The target is a DUF1048 domain-containing protein from Actinomycetes.

Target sequence: MPGFLEKIIGDGEQKKRWKQYRARVKGLPAPFRTAADGLERYLLYRAALAKGDVVMSMHEELVTILEGAAAQKAPVRSVLGPDPVQFADALLSKFAAGEWIDHEQQHLLAAIDQAGALERGGAR

Starting nanobody, numbered sequentially along the chain: EVQLVESGGGLVQTGDSLRLSCAASGSTSGIYSMAWFRQAPGKQRELVARVYGEDLTYYADFAKVRFTISRDTAKQTVYLQMSSLRPEDTAVYYCAVSDSRWEYWGQGTQVTVSS

In silico complex, binder last:
Amino acid sequence: MPGFLEKIIGDGEQKKRWKQYRARVKGLPAPFRTAADGLERYLLYRAALAKGDVVMSMHEELVTILEGAAAQKAPVRSVLGPDPVQFADALLSKFAAGEWIDHEQQHLLAAIDQAGALERGGAR
Amino acid sequence: EVQLVESGGGLVQTGDSLRLSCAASGSTSGIYSMAWFRQAPGKQRELVARVYGEDLTYYADFAKVRFTISRDTAKQTVYLQMSSLRPEDTAVYYCAVSDSRWEYWGQGTQVTVSS
Repeated sequence: MPGFLEKIIGDGEQKKRWKQYRARVKGLPAPFRTAADGLERYLLYRAALAKGDVVMSMHEELVTILEGAAAQKAPVRSVLGPDPVQFADALLSKFAAGEWIDHEQQHLLAAIDQAGALERGGAR
Repeated sequence: EVQLVESGGGLVQTGDSLRLSCAASGSTSGIYSMAWFRQAPGKQRELVARVYGEDLTYYADFAKVRFTISRDTAKQTVYLQMSSLRPEDTAVYYCAVSDSRWEYWGQGTQVTVSS
């Protein structure tokens, strides 16, 4: 039966991208590889409803960030910050449909600001 | 060593907008994240928002809709755009930046939101 991963990333092109991404993770130094494995599990669970292309782009960004940090010999925690869940949620927000949701939230906020301004102007 | 200069605080009315700025100077090439925190009287300092690298952002729940963090990497400056301000947003707002060894803090800038 198809596994959880196959349901998320699909077949064909995205499967090839996943294999290449995993090879890049395996090439990281051990601390960054361990961090990447943990982040991957969390991100797959959180992005289960995202399109396979989005999931792949998110993981490709993750490994690119970690490769850059490893090349500069930065400690893992200095890159991910004091709370790696916050870092992971930042990735989710960028890739997993978060940008259009954030845009709609800002549109709502602006509308309520305008309503308040109309009340202040009208209250005279 | 990194030095921080904050600006943009002040007294505003409920519903107003305000933009905070924080410029980092000194040994800035190793900075991996920049953040805004706030501390209201009698409360603990709390994260408002953080940016990792150029554009990966995290927001506290109270800030997700109303606030936007951004970074100008060329200027090593972080901004906090605040909209629909409420009296409960009254606090000292602190800039924080992190490199591999230390977290550096600004002096804080007061934001006061009146009814």

Every structure and binding outcome here is a computer prediction, and none has been measured in an experiment.

## Leucine at 101

What does p.Arg101Leu do in the nanobody's CDR3? The substitution is computed to be unfavorable. The arginine has no steady contact with the target, yet without it the nanobody cannot be placed reliably. The contacts do not explain why, and the starting design remains the current lead.

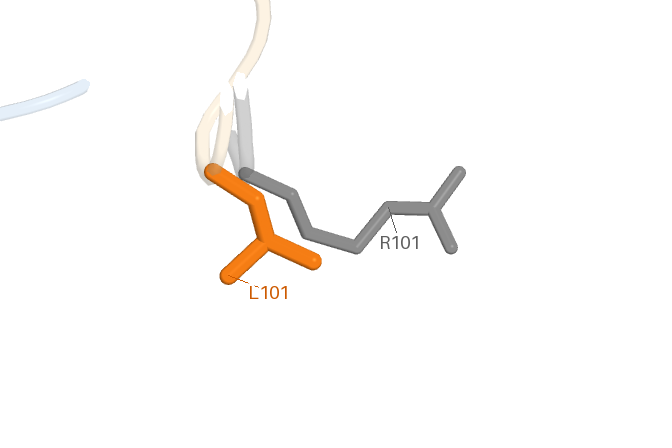
p.Arg101Leu is overlaid on the earlier pose, with the old side chain gray and the new one orange; target residues, blue in these close-ups, are too distant to appear. Here and below, any dashes link polar atoms that lie close in one sampled model; the text follows the consensus of the predictions, so the two can differ.

## Positions 32 and 56

How does p.Tyr32Gln/p.Leu56Val fare? The pair is computed to be unfavorable. In the current lead, Tyr32 of CDR1 rests on the target's Ser78 and Val79, and Leu56 of CDR2 on its Phe87, Ala90, Leu91 and Lys94. The new design has no dependable binding mode. Both replacements offer less nonpolar surface, but their effects cannot be separated.

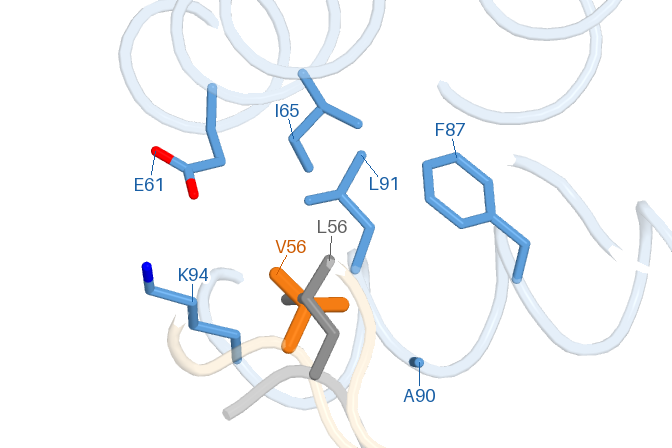
p.Leu56Val is shown with target residues including Phe87, Ala90, Leu91 and Lys94.

## Two changes in CDR2

What comes of p.Tyr52Ser/p.Asp55Glu? This combination is also computed to be unfavorable. The nanobody's Tyr52 lies against target Phe87 and Ala90, while its Asp55 forms a salt bridge with target Lys94, close to the like-charged Glu61. Serine removes the ring and glutamate extends the acid's reach. Either could account for the uncertain pose that results.

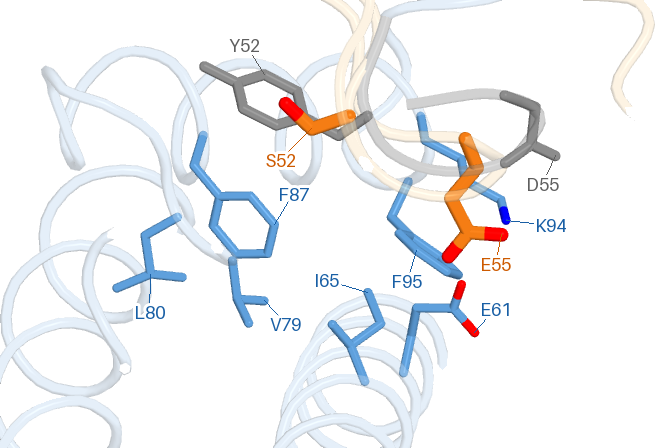
p.Tyr52Ser/p.Asp55Glu is overlaid on the earlier pose near target Glu61, Phe87 and Lys94.

## Valine at 52

What happens with p.Tyr52Val alone? The computed effect is unfavorable, and the nanobody no longer finds a convincing position. Valine is hydrophobic but short, so it probably cannot cover the target's Phe87 and Ala90 as the tyrosine ring does.

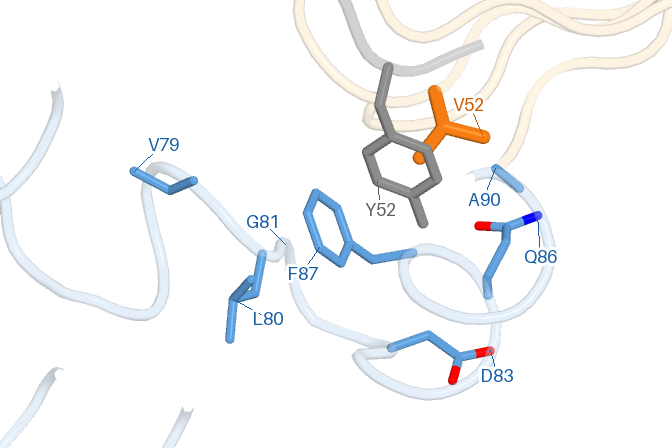
p.Tyr52Val is shown with target residues including Leu80, Gln86, Phe87 and Ala90.

## Arginine at 52

And p.Tyr52Arg? It too is computed to be unfavorable, with no trustworthy pose. Arginine has ample length, but it puts a flexible, charged group where a flat ring met nonpolar target side chains. Together with the valine result, this suggests that neither reach nor hydrophobicity is enough by itself.

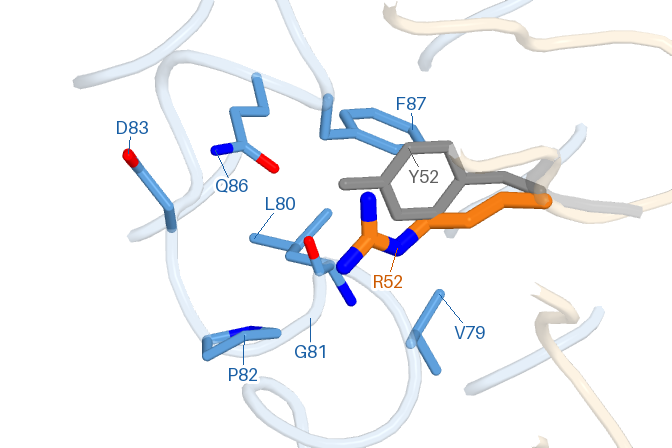
p.Tyr52Arg is overlaid on the earlier pose near target Val79, Leu80, Gln86 and Phe87.

## Leucine at 32

How does CDR1 respond to p.Tyr32Leu? The substitution is computed to be favorable, and this design becomes the current lead. Tyrosine touched the target's Ser78 and Val79, whereas leucine touches only Ser78. However, the nanobody's Ser100 gains a backbone hydrogen bond to that same serine. A smaller side chain may let the neighboring CDR3 settle closer.

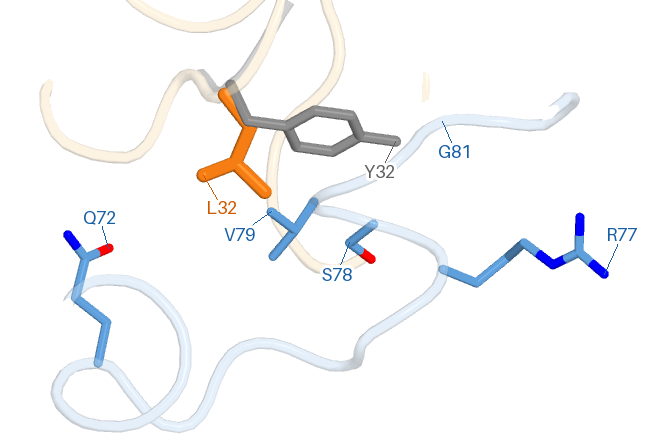
p.Tyr32Leu is shown with target residues including Gln72, Ser78 and Val79.

## Glycine at 100

What is the effect of p.Ser100Gly in CDR3? It is computed to be strongly unfavorable. In the current lead, Ser100 sits against target Ala74 as well as making its backbone hydrogen bond to Ser78. With glycine, the placement becomes unreliable. Losing the side chain and making the loop more flexible could both weaken this attachment.

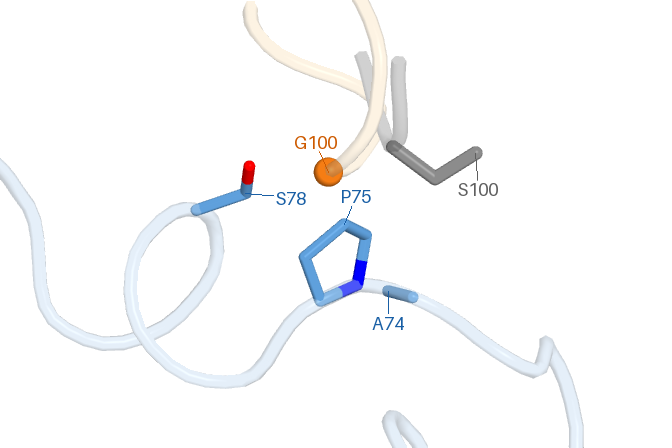
p.Ser100Gly is shown with target Ala74, Pro75 and Ser78.

## Arginine at 58

Where does p.Tyr58Arg take the design? The computed result is markedly unfavorable. Tyr58, in CDR2, lies against the target's Gln86 and Asp89. An arginine could in principle pair with that aspartate, but no well-defined complex emerges. The ring's broad surface seems more useful here than a complementary charge.

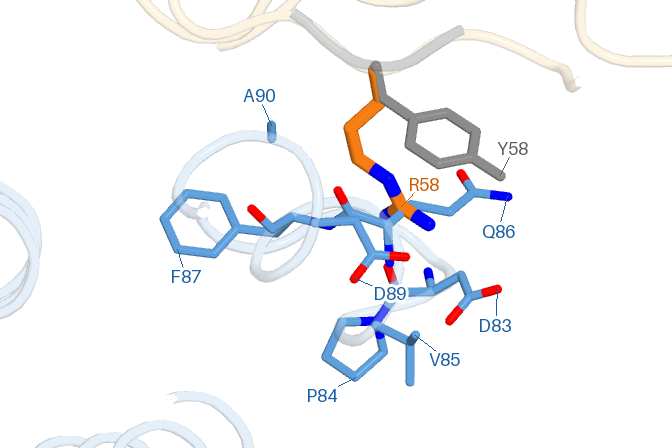
p.Tyr58Arg is overlaid on the earlier pose near target Gln86, Asp89 and Ala90.

## Positions 57 and 99

What follows from p.Thr57Val/p.Asp99Leu? The pair is computed to be favorable, and both substitutions join Leu32 in the current lead. Neither makes much contact itself. In CDR2, Val57 grazes target Ala90 just as threonine did. In CDR3, Leu99 brushes target Gln72, where aspartate had brushed Ser78.

The larger shifts are elsewhere. The nanobody's Gly30 gains a backbone hydrogen bond to target Gln72, and its Leu32 picks up Ala69 and Gln72. Meanwhile, its Leu56 loses contact with target Phe87, and its Tyr58 with Asp89. The nanobody appears to reseat in a way that helps CDR1, though neither substitution can be credited alone.

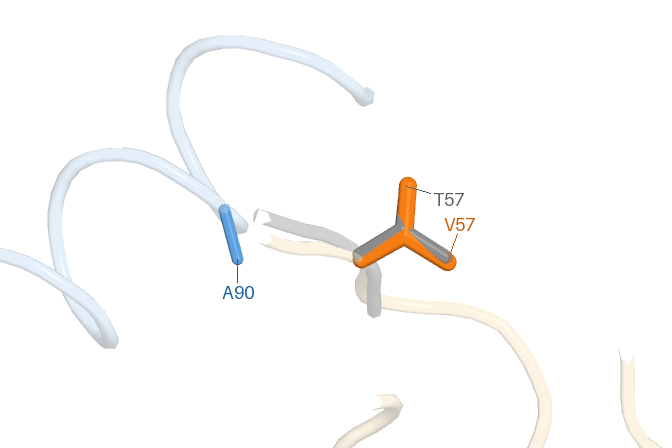
p.Thr57Val is shown with target Ala90.

## Phenylalanine at 29

Does p.Ser29Phe make a difference? It is computed to be essentially neutral, so the current lead keeps its serine. Neither side chain at this CDR1 position makes steady contact with the target, which presumably leaves the added ring with nothing to contribute.

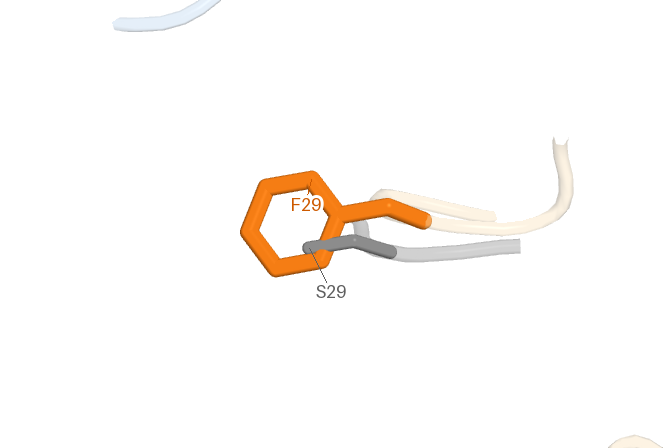
p.Ser29Phe is shown with no target residue near enough to draw.

## Tyrosine at 30

What about p.Gly30Tyr, one position along? This one is computed to be highly unfavorable. The tyrosine leans on target Gln72, but the backbone hydrogen bond that glycine made to it disappears. The nanobody's Leu32 also loses target Ala69 and Gln72, and its Asp55 no longer packs against Lys94. A bulky ring probably holds the loop away, gaining one contact at the expense of several.

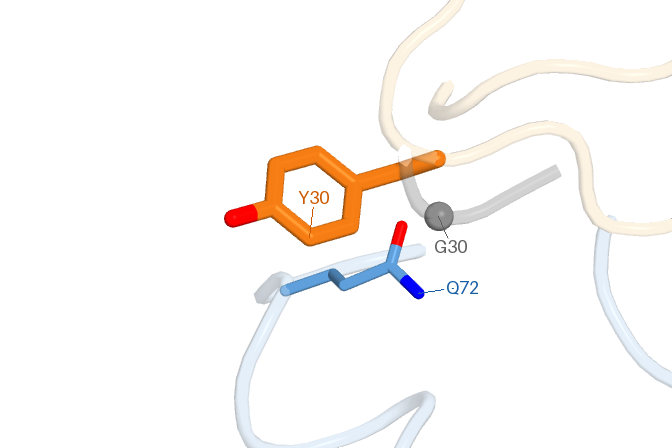
p.Gly30Tyr is shown with target Gln72.

## Position 101 revisited

How does p.Arg101Leu behave in the current lead? Once again it is computed to be unfavorable. The CDR3 arginine now rests on target Pro75, and leucine does the same, so the contacts do not account for the difference. Arginine is nonetheless preferred in both backgrounds.

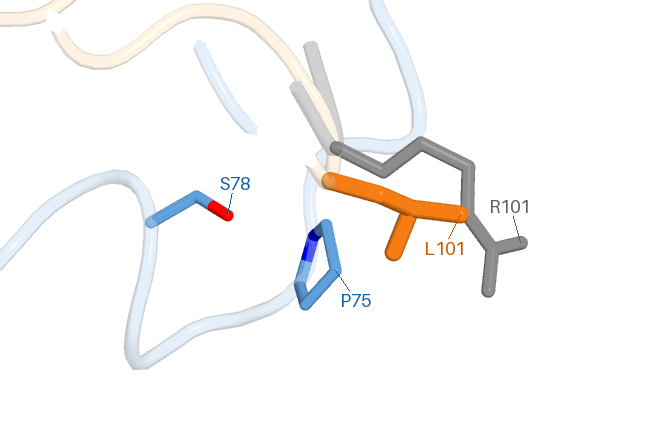
p.Arg101Leu is shown with target Pro75 and Ser78.

## Glutamate at 98

What does p.Ser98Glu bring to CDR3? Its computed effect is unfavorable. The nanobody's Ser98 hydrogen-bonds to the backbone of target Ser78, whereas glutamate only skims that residue. The longer, charged side chain normally cannot donate a hydrogen bond, and is likely a poor substitute for a compact hydroxyl.

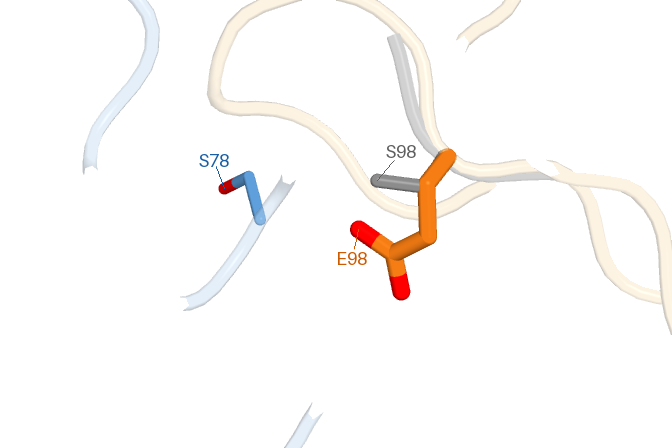
p.Ser98Glu is shown with target Ser78.

## Positions 52 and 57

How does p.Tyr52Leu/p.Val57Gln turn out? The combination is computed to be severely unfavorable, leaving the binding mode unresolved. In the current lead, Tyr52 contacts target Gln86, Phe87 and Ala90 and hydrogen-bonds to the Phe87 backbone, while Val57 only grazes Ala90. Leucine has neither the ring nor the hydroxyl, which makes it the likelier cause, but the glutamine may contribute.

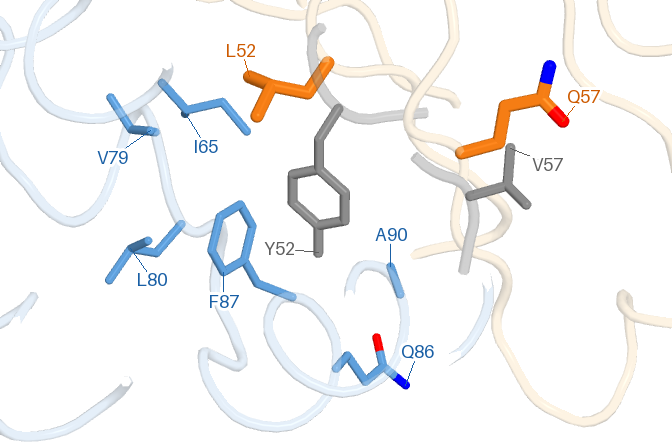
p.Tyr52Leu/p.Val57Gln is shown with target residues including Gln86, Phe87 and Ala90.

## Threonine at 33

What does p.Ser33Thr change in CDR1? The computed outcome is favorable, and the substitution is carried into the current lead. Serine had no steady target contact, but threonine reaches the target's Val79. Its extra methyl group plausibly fills a small gap beside that nonpolar side chain while the hydroxyl is retained.

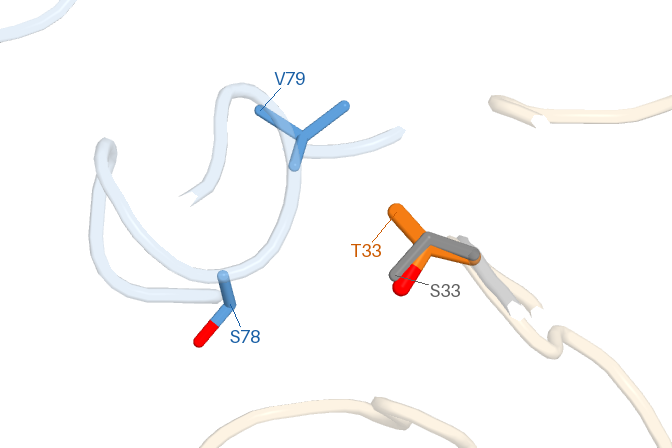
p.Ser33Thr is shown with target Ser78 and Val79.

## Valine at 32

How does p.Leu32Val compare? It is computed to be very unfavorable. The nanobody's Leu32 by now spans target Ala69, Gln72, Ser78 and Val79, and with valine there is no credible pose. Valine is shorter and branches nearer the backbone, so it probably cannot bridge them. Since leucine also outperformed tyrosine, the site seems to prefer an intermediate size.

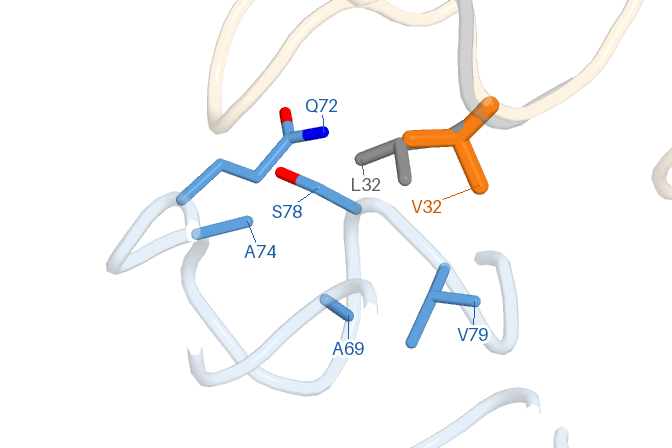
p.Leu32Val is overlaid on the earlier pose near target Ala69, Gln72, Ala74, Ser78 and Val79.

## Alanine at 98

What is the result of p.Ser98Ala? The substitution is computed to be sharply unfavorable. Alanine lacks the hydroxyl with which the nanobody's serine bonds to the backbone of target Ser78, and the pose becomes doubtful. Alanine and glutamate differ greatly in size, yet both fall short, which points to that hydrogen bond as the important feature.

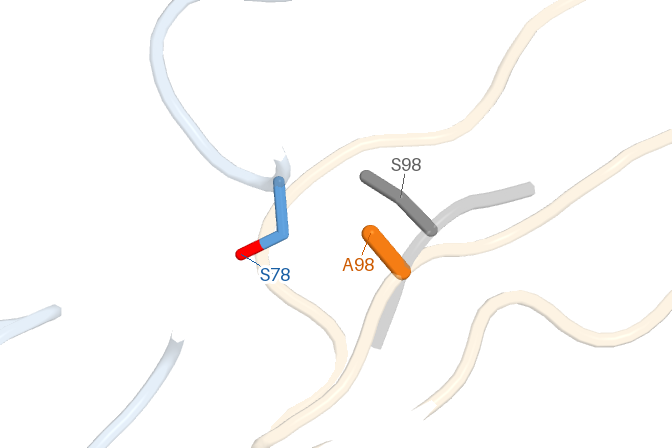
p.Ser98Ala is shown with target Ser78.

## Glutamine at 55

Which way does p.Asp55Gln move the prediction? It is computed to be unfavorable. The CDR2 aspartate packs against target Lys94 and forms a salt bridge with it, while glutamine hardly reaches the lysine. Removing the charge should ease any repulsion from target Glu61, but the lost pairing apparently matters more.

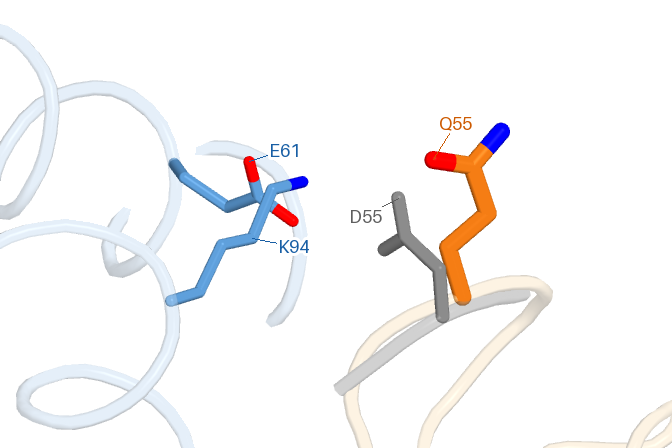
p.Asp55Gln is shown with target Glu61 and Lys94.

## Alanine at 52

How does the current lead take p.Tyr52Ala? The change is computed to be strongly unfavorable, and no reliable pose remains. Here Tyr52 covers target Leu80, Gln86, Phe87 and Ala90 and hydrogen-bonds to the Phe87 backbone. A lone methyl group can replace little of that packing and none of the hydrogen bonding.

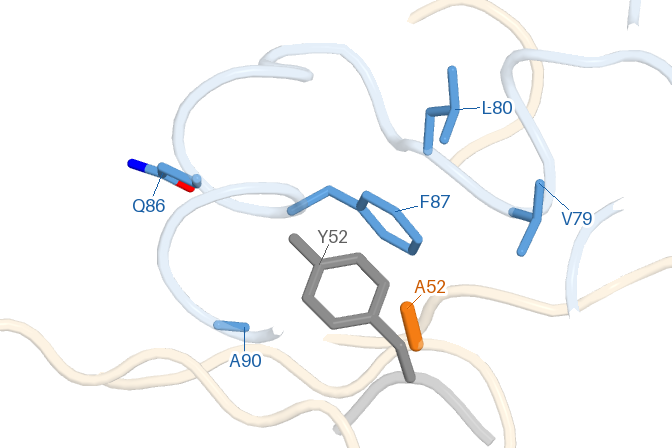
p.Tyr52Ala is shown with target Val79, Leu80, Gln86, Phe87 and Ala90.

## What this target wants

The best design overall is p.Tyr32Leu/p.Ser33Thr/p.Thr57Val/p.Asp99Leu. It is computed to be far more favorable than the starting nanobody, and its interface is predicted with confidence.

Final sequence: EVQLVESGGGLVQTGDSLRLSCAASGSTSGILTMAWFRQAPGKQRELVARVYGEDLVYYADFAKVRFTISRDTAKQTVYLQMSSLRPEDTAVYYCAVSLSRWEYWGQGTQVTVSS

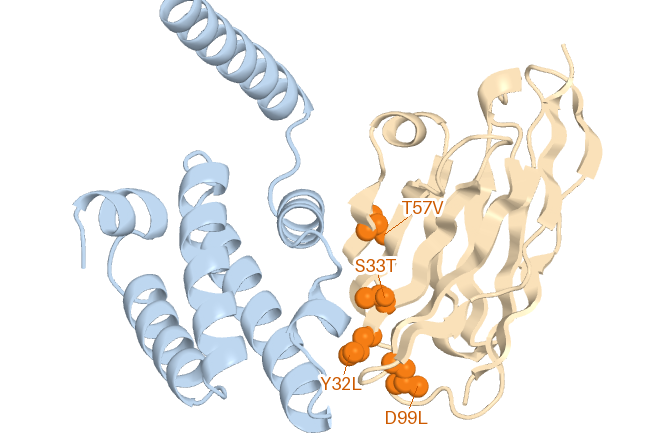
The final complex has the target in pale blue, the nanobody in pale orange and the side chains that differ from the start as orange spheres.

In CDR1, the predictions favor a close fit. Gly30 bonds through its backbone to target Gln72, the medium-sized Leu32 spans target Ala69, Gln72, Ser78 and Val79, and Thr33 adds packing on Val79.

In CDR2, they favor tyrosine at 52, with its ring against target Leu80, Gln86, Phe87 and Ala90 and a hydrogen bond to the Phe87 backbone. Every design that replaces it fares worse. They also favor Asp55 opposite target Lys94 and Tyr58 against target Gln86. The nanobody's Leu56 packs against target Ile65, Ala90, Leu91 and Lys94, and its Arg50 hydrogen-bonds to Gln86, though neither was changed in isolation.

In CDR3, the predictions favor small polar residues at 98 and 100. Ser98 bonds to the backbone of target Ser78, and Ser100 makes backbone hydrogen bonds to target Gln72 and Ser78. Arginine is preferred over leucine at 101, beside target Pro75. The nanobody's Val57 and Leu99 are supported only as a pair.

The changes to avoid, on these predictions, are bulk at nanobody position 30, shortening Leu32, removing the rings at 52 or 58, neutralizing Asp55, and giving up the serines at 98 or 100.